Side-chain substitutions in a minibinder against a HEPN domain protein

The starting design is a 69-residue minibinder that lays its second strand and first helix against a MAE-28990/MAE-18760-like HEPN domain-containing protein from Betaproteobacteria. Every structure and outcome described here is computed, not measured.

Target sequence: MEELKPFDELLQPDERWQHFVFQNSSTGNIEQSSLRARYDVIASIELHSLVPEDIQSEYVTAKMLCVYAWLYYPFHQSAEQKAFSTLEMALAQKYPAAKKDGLKKLLIRAISQGVISDQGFSHIQLNTDDPMKYTRMLPEIIPSLRNAIAHGEPILHPNSVFTVRNCAEIINQLYAQST

Starting design: MKDYIVYIDDKQIFPVSLPEFPNKKQLKNLVFSLGIDKDISVKEVEKLKKGEEIKLSEKVTLKLEEIKQ

Predicted complex (target, then binder):
């Protein structure tokens, strides 16, 4: 049950971060997440310089929400929602004649034109026999995720940075093909 | 609404909140949001709902464990 944080607690980390632990592969030690570590990951994500300023500005809001999920865990959902909105904006600007098409159709269009592929995603190990394996999933799963969040489905998780990065990499592929 | 702890190879633990009776779509959405690029099967979804471990790759497993209050 989410409640407005008391004023005295506004700047304290959300208590759910106490449960977030991982093993450092170099040392074997169990570590907790930190605001600085989260900030550094989020700050490393950049949109291509050719992306228009209005899309850049919307994306910064998604990054800020992802950072401030440190203070309020539900901001993970807000960050994802803003990242999907930014992606929709970029697709609509890239395909203005089809801007009334939904997110799924616009993604299919970008994929069919060869603009998006697995090579453009940093977390994907490229398979030269099937370089579209990850990309083919996106027209079904991204709209499903966006719609779930938009309809207030109660899914809350701490990995919003993945969505924020994934949307940036799609946008960057759209604008790397600006010719 | 129910709270769960997610485990990846018992090394990465974090809380998530899911509907009391999460459906296949909601679980597939969660798995994708965790950065897992595998399309999970109906059998794998059913195992997750029972709190059983699934294998996502040679070295990666996933399990949901319900938190009781």
């Amino acid at each position: 049950m989410e409640e407005l944080k008391p004023f005295d607690e506004l700047l304290q980390p959300d208590e759910r971060w106490q449960h977030f632990v991982f093993q450092n592969s170099s040392t074997g030690n169990i570590e907790q997440s930190s605001l600085r570590a989260r900030y550094d990951v989020i700050a490393s994500i950049e949109l291509h310089s050719l992306v228009p300023e209005d899309i850049q500005s919307e994306y910064v809001t998604a990054k800020m929400l992802c950072v401030y999920a440190w203070l309020y865990y539900p901001f993970h959902q807000s960050a994802e929602q803003k990242a999907f909105s930014t992606l929709e904006m970029a697709l609509a600007q890239k395909y203005p004649a089809a801007k009334k098409d939904g997110l799924k159709k616009l993604l299919i269009r970008a994929i069919s034109q060869g603009v998006i592929s697995d090579q453009g995603f940093s977390h994907i190990q490229l398979n030269t026999d099937d370089p579209m394996k990850y990309t083919r999933m996106l027209p079904e799963i991204i709209p499903s995720l966006r719609n779930a969040i938009a309809h207030g489905e109660p899914i809350l998780h701490p990995n919003s940075v993945f969505t924020v990065r994934n949307c940036a990499e799609i946008i960057n592929q759209l604008y790397a093909q600006s010719t | 609404m129910k709270d769960y702890i997610v485990y990846i190879d018992d090394k990465q633990i974090f809380p998530v909140s899911l509907p009391e009776f999460p459906n296949k779509k909601q679980l597939k959405n969660l798995v994708f949001s965790l950065g897992i690029d595998k399309d999970i099967s109906v059998k794998e979804v059913e195992k997750l709902k029972k709190g059983e471990e699934i294998k996502l790759s040679e070295k990666v497993t996933l399990k949901l464990e319900e938190i009781k209050q």

Along the binder's strand, I13 and S17 form backbone hydrogen bonds with target V21 and L156. From its helix, F32 reaches a hydrophobic patch that includes target Y134, I141, L145 and F162. Each design is compared with the parent sequence, the best found up to that point.

The first design combines M1H, L18E and P19E, where binder M1 and P19 rest on target P154, and L18 on target I155. Scoring these substitutions suggests poorer binding, and they are dropped. No reliable binding mode emerges. Charges may suit this nonpolar loop badly, but the three effects cannot be separated.

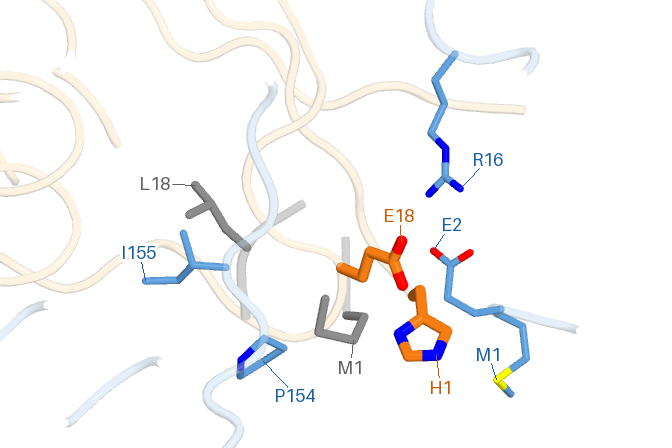
L18E and M1H overlaid on the earlier pose near target P154 and I155, with old side chains gray, new ones orange and target residues blue. Throughout, dashed lines are the polar contacts of just the one model drawn; some don't hold up in repeat predictions, and the text doesn't count them.

N29Y replaces a helix residue that hydrogen-bonds to target S144 and touches L145. Relative to the parent sequence, it makes a better predicted binder and is carried forward. Tyrosine retains a hydrogen bond to S144 while lying against both residues, so its ring probably covers more of the target helix without sacrificing polar contact.

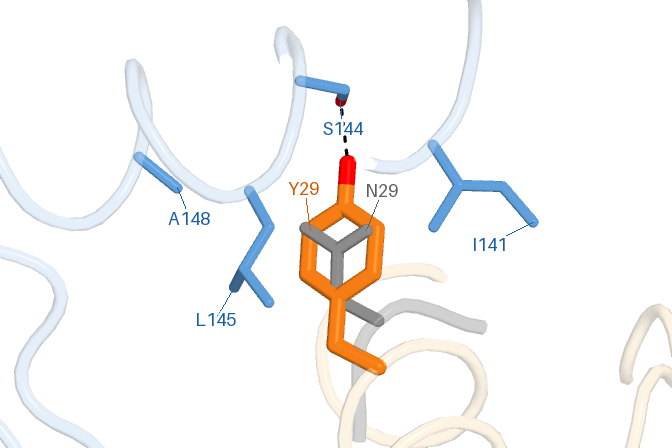
N29Y beside target I141, S144, L145 and A148.

F32L changes the helix residue touching target Y134, I141 and F162. With it, the binder is expected to bind less tightly, so F32 stays. Leucine meets target I141 and L145 but neither aromatic residue, suggesting that it is too small to span the patch.

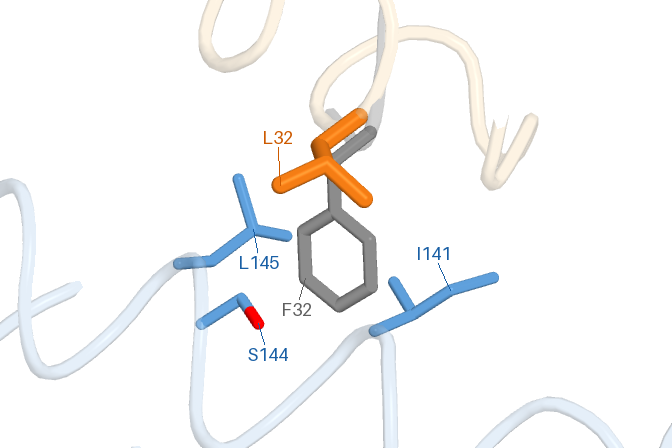
F32L near target I141, S144 and L145, with the old binder overlaid on the new pose.

The next design pairs I5V, at a first-strand contact with target H19, and L34E, at a helix residue that grazes target N159. With both in place, the binder is predicted to underperform the parent sequence, and neither is kept. Glutamate hydrogen-bonds to N159, while the shorter valine loses steady contact with the target. Either could be responsible.

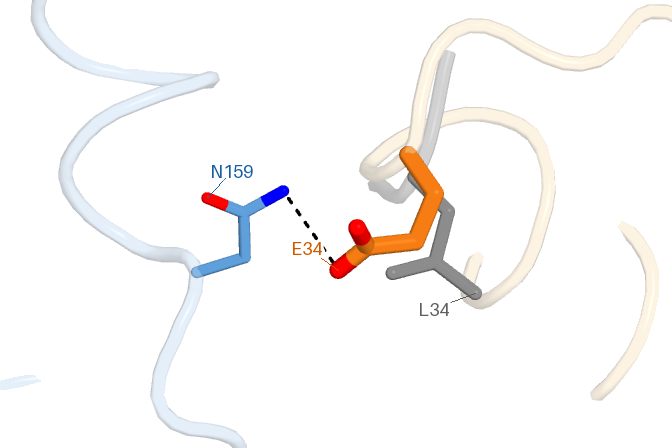
L34E beside target N159.

L18F enlarges the strand residue resting on target I155. Scoring it suggests far poorer binding, and L18 is retained. The model cannot place this binder with confidence. The ring may not fit beside the target loop, though no contacts are available to confirm this.

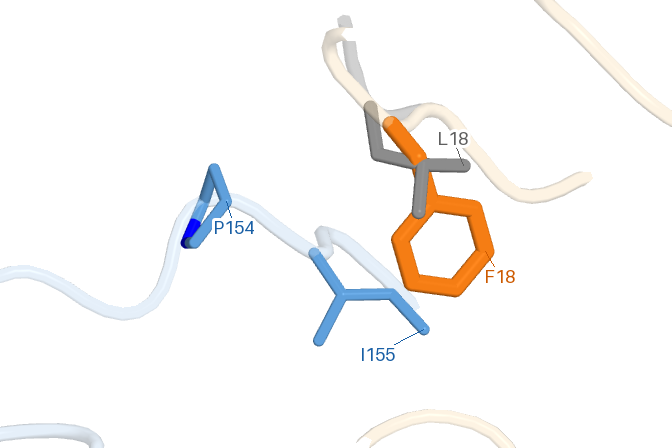
L18F overlaid on the earlier pose near target P154 and I155.

K11N alters a strand residue that only brushes target Q23. It yields a poorer predicted binder than the parent sequence and is set aside. A backbone hydrogen bond to Q23 appears, but binder S17 and Y29 lose their hydrogen bonds to target R16 and S144. Why these distant contacts shift is unclear.

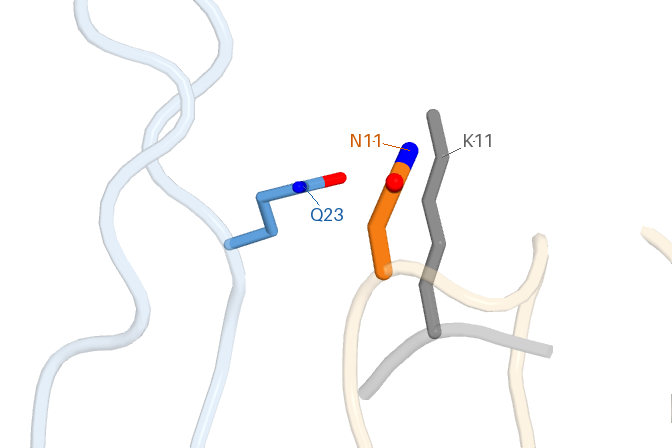
K11N beside target Q23.

Q12M and P15V come together on the strand, where Q12 has marginal contact with target V21, and P15 lies against target R16 and H19 while its backbone bonds to Y73. The binder is expected to bind more tightly, and both are carried forward. Valine preserves proline's contacts, and methionine reaches target F22. Added nonpolar contact or valine's preference for strands could each contribute.

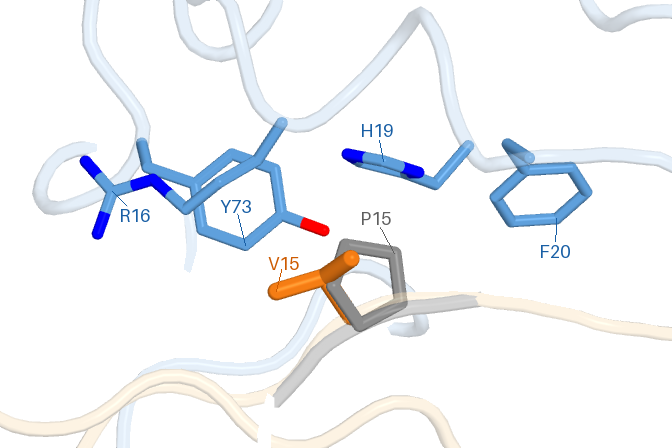
P15V among target R16, H19, F20 and Y73.

K11T replaces a lysine that now touches target Q23 and pairs with its backbone. With threonine in place, the binder matches the parent sequence in the predictions, and K11 remains. The backbone bond survives without the other contact, suggesting that lysine's long side chain adds little here.

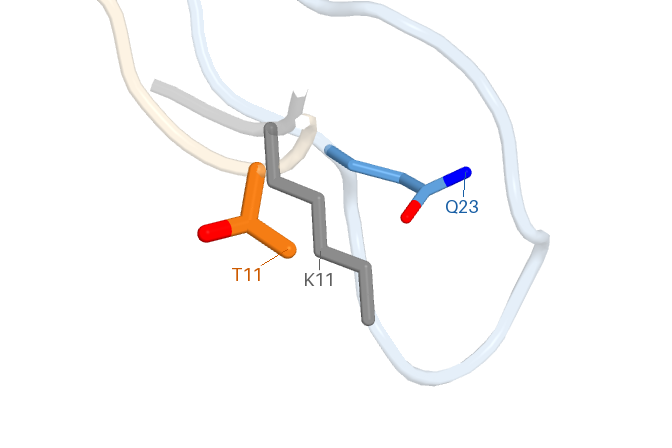
K11T beside target Q23.

I13M changes the strand residue that pairs with and leans against target V21. Scoring it suggests better binding, and it joins the parent sequence. Methionine keeps both interactions and also reaches target H19, plausibly because its chain is longer and unbranched.

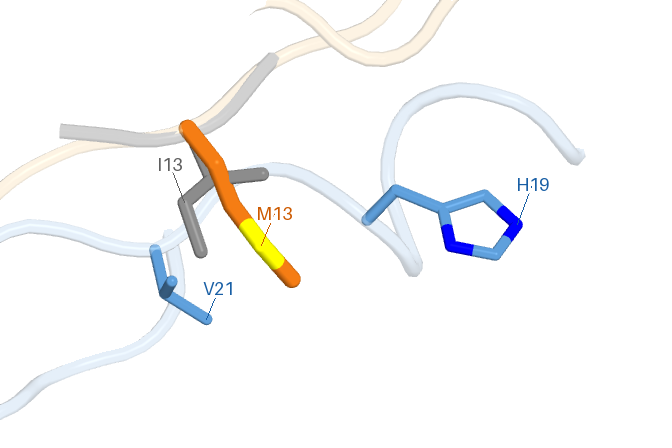
I13M beside target H19 and V21.

A further design combines M12Q, at the strand's contact with target F22, and L30Q, at a helix contact with target H157. The pair makes a poorer predicted binder and is discarded. Both glutamines keep those contacts, and Q30 adds a hydrogen bond to target N159, but binder K11 loses its backbone bond to target Q23. Reduced hydrophobicity at either position may contribute.

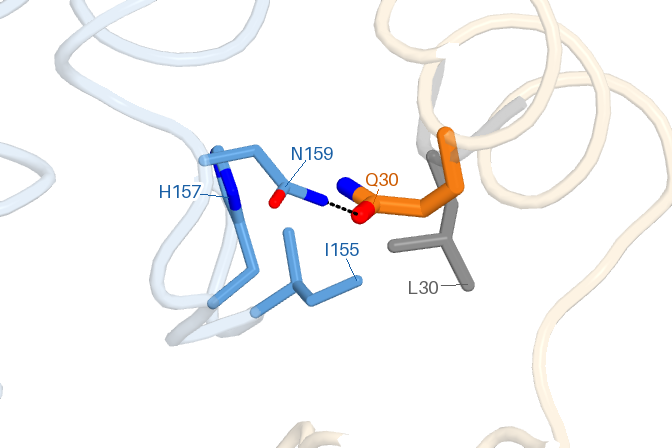
L30Q near target I155, H157 and N159.

M13L replaces the methionine spanning target H19 and V21. The binder is expected to bind far less tightly, so M13 stays. Leucine holds V21 but misses H19, and binder M12 loses target F22. Shape seems to matter beyond hydrophobicity, although isoleucine also missed H19, so that loss alone hardly explains the size of the drop.

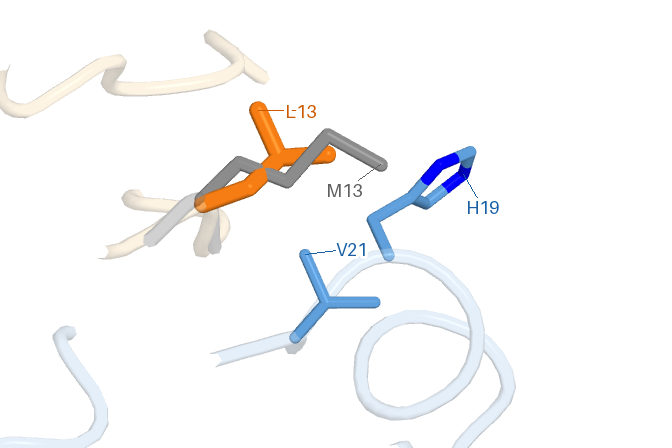
M13L beside target H19 and V21.

S17I changes a strand serine that hydrogen-bonds to target R16 and both touches and pairs with target L156. With it, the binder is predicted to fall far short of the parent sequence, and serine is kept. Isoleucine preserves the backbone pairing and touches target R16, Y73 and L156, but the hydrogen bond to R16 disappears. Nonpolar bulk appears to be a poor replacement for the hydroxyl.

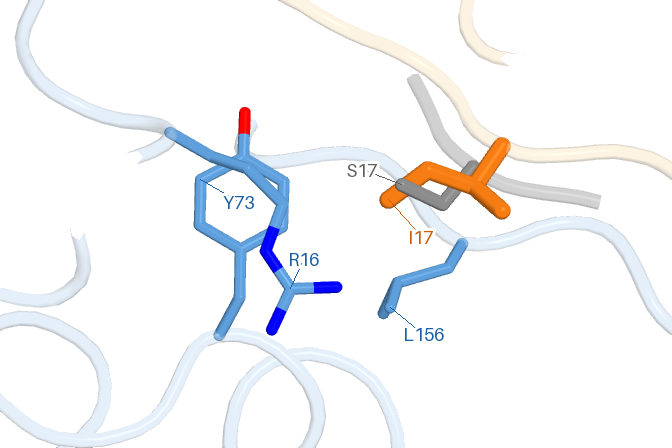
S17I among target R16, Y73 and L156.

D37F replaces a loop aspartate lying against target M137. Scoring it suggests better binding, and it is adopted. Phenylalanine covers target M137 and I141, probably suiting this hydrophobic surface better than a carboxylate. Binder K28 also gains a salt bridge with target E140.

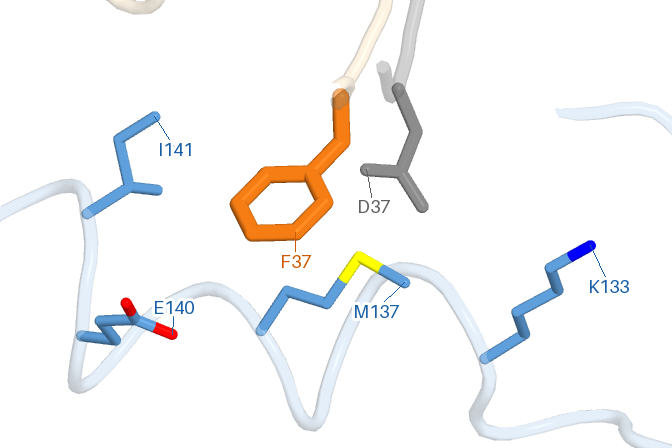
D37F near target K133, M137, E140 and I141.

S17E returns to the serine bonded to target R16 and L156. Relative to the parent sequence, it makes a poorer predicted binder and is not retained. Glutamate forms a salt bridge with R16 but also approaches the negatively charged target E2. Repulsion may offset the gain, and both replacements are consistent with a site that prefers something small.

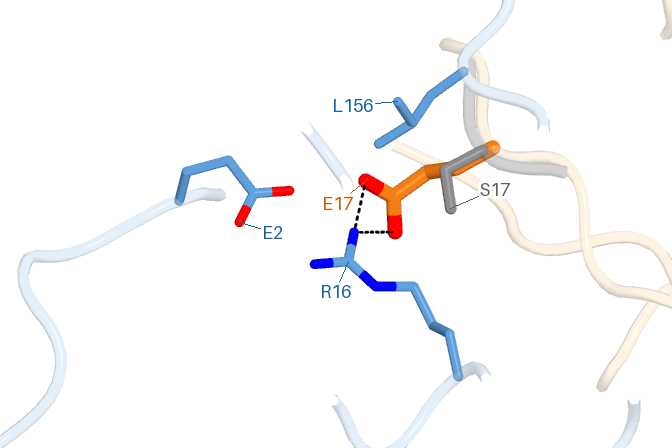
S17E among target E2, R16 and L156.

F32R and S33N alter adjacent helix residues, the first touching target Y134, I141 and F162, the second hydrogen-bonding to target N159. The binder is expected to bind less tightly, and both are dropped. Arginine bonds to target S144 and touches L145, while asparagine meets target H157 and bonds to T163. Lost aromatic contact is a plausible cause, as with F32L, though S33N may share responsibility.

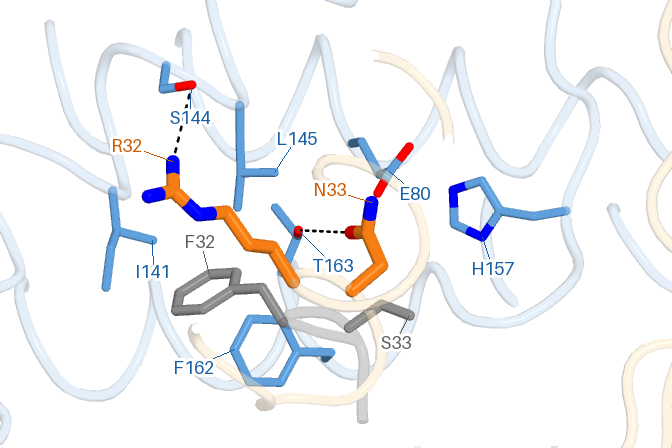
F32R and S33N near target I141, S144, L145, H157, F162 and T163.

Another design combines V15T, S33R and F37I. Binder V15 touches target R16 and H19, S33 bonds to target N159, and F37 covers target M137 and I141. With these in place, the binder is predicted to outperform the parent sequence, and all three are kept. Threonine adds a hydrogen bond to target H19. Arginine forms salt bridges with target E80 and E153, bonds to H157 and lies along L145. Isoleucine extends the loop's contact to target Y134. Each looks chemically suitable, but none is tested alone.

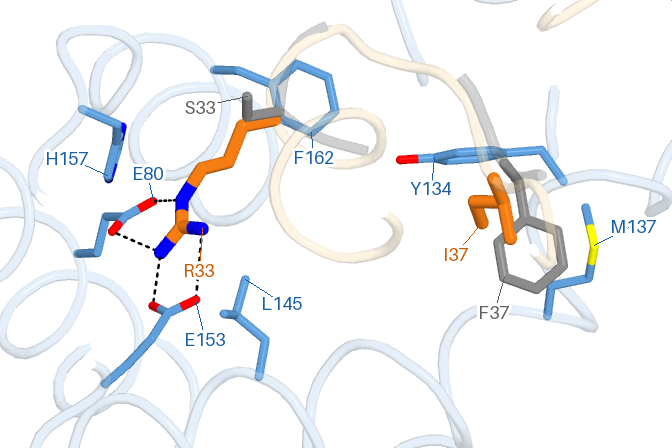
S33R and F37I among target E80, Y134, M137, L145, E153, H157 and F162.

This design is the best overall, with a confidently modelled interface and far better predicted binding than the start, from which it differs by Q12M, I13M, P15T, N29Y, S33R and D37I.

Final design: MKDYIVYIDDKMMFTVSLPEFPNKKQLKYLVFRLGIIKDISVKEVEKLKKGEEIKLSEKVTLKLEEIKQ

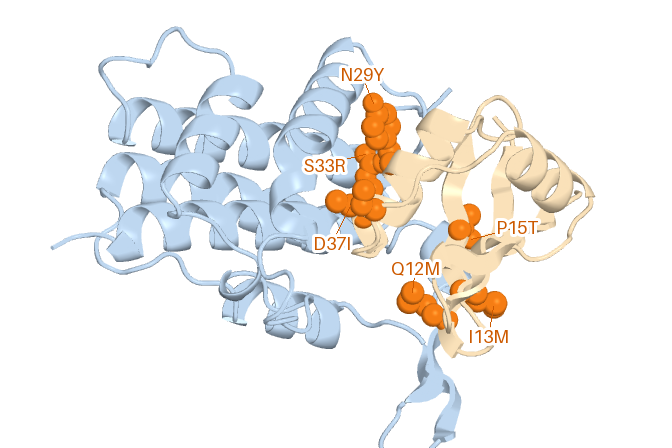
The final complex, with the target pale blue, the binder pale orange and side chains that differ from the start as orange spheres.

Against this target, the predictions favor a strand that pairs with the backbone at target V21 and L156, carrying flexible methionine at binder position 13, small polar serine at 17 and leucine at 18. On the helix and following loop, they favor tyrosine at 29 against target S144, phenylalanine at 32 in the hydrophobic patch, and a nonpolar residue at 37 over target M137 and I141. Methionine at 12, threonine at 15 and arginine at 33, facing target E80 and E153, have support only in combination with other substitutions. The choices to avoid are leucine at 13 or 32, isoleucine or glutamate at 17, phenylalanine at 18 and asparagine at 11. A new hydrogen bond or salt bridge does not by itself ensure better predicted binding.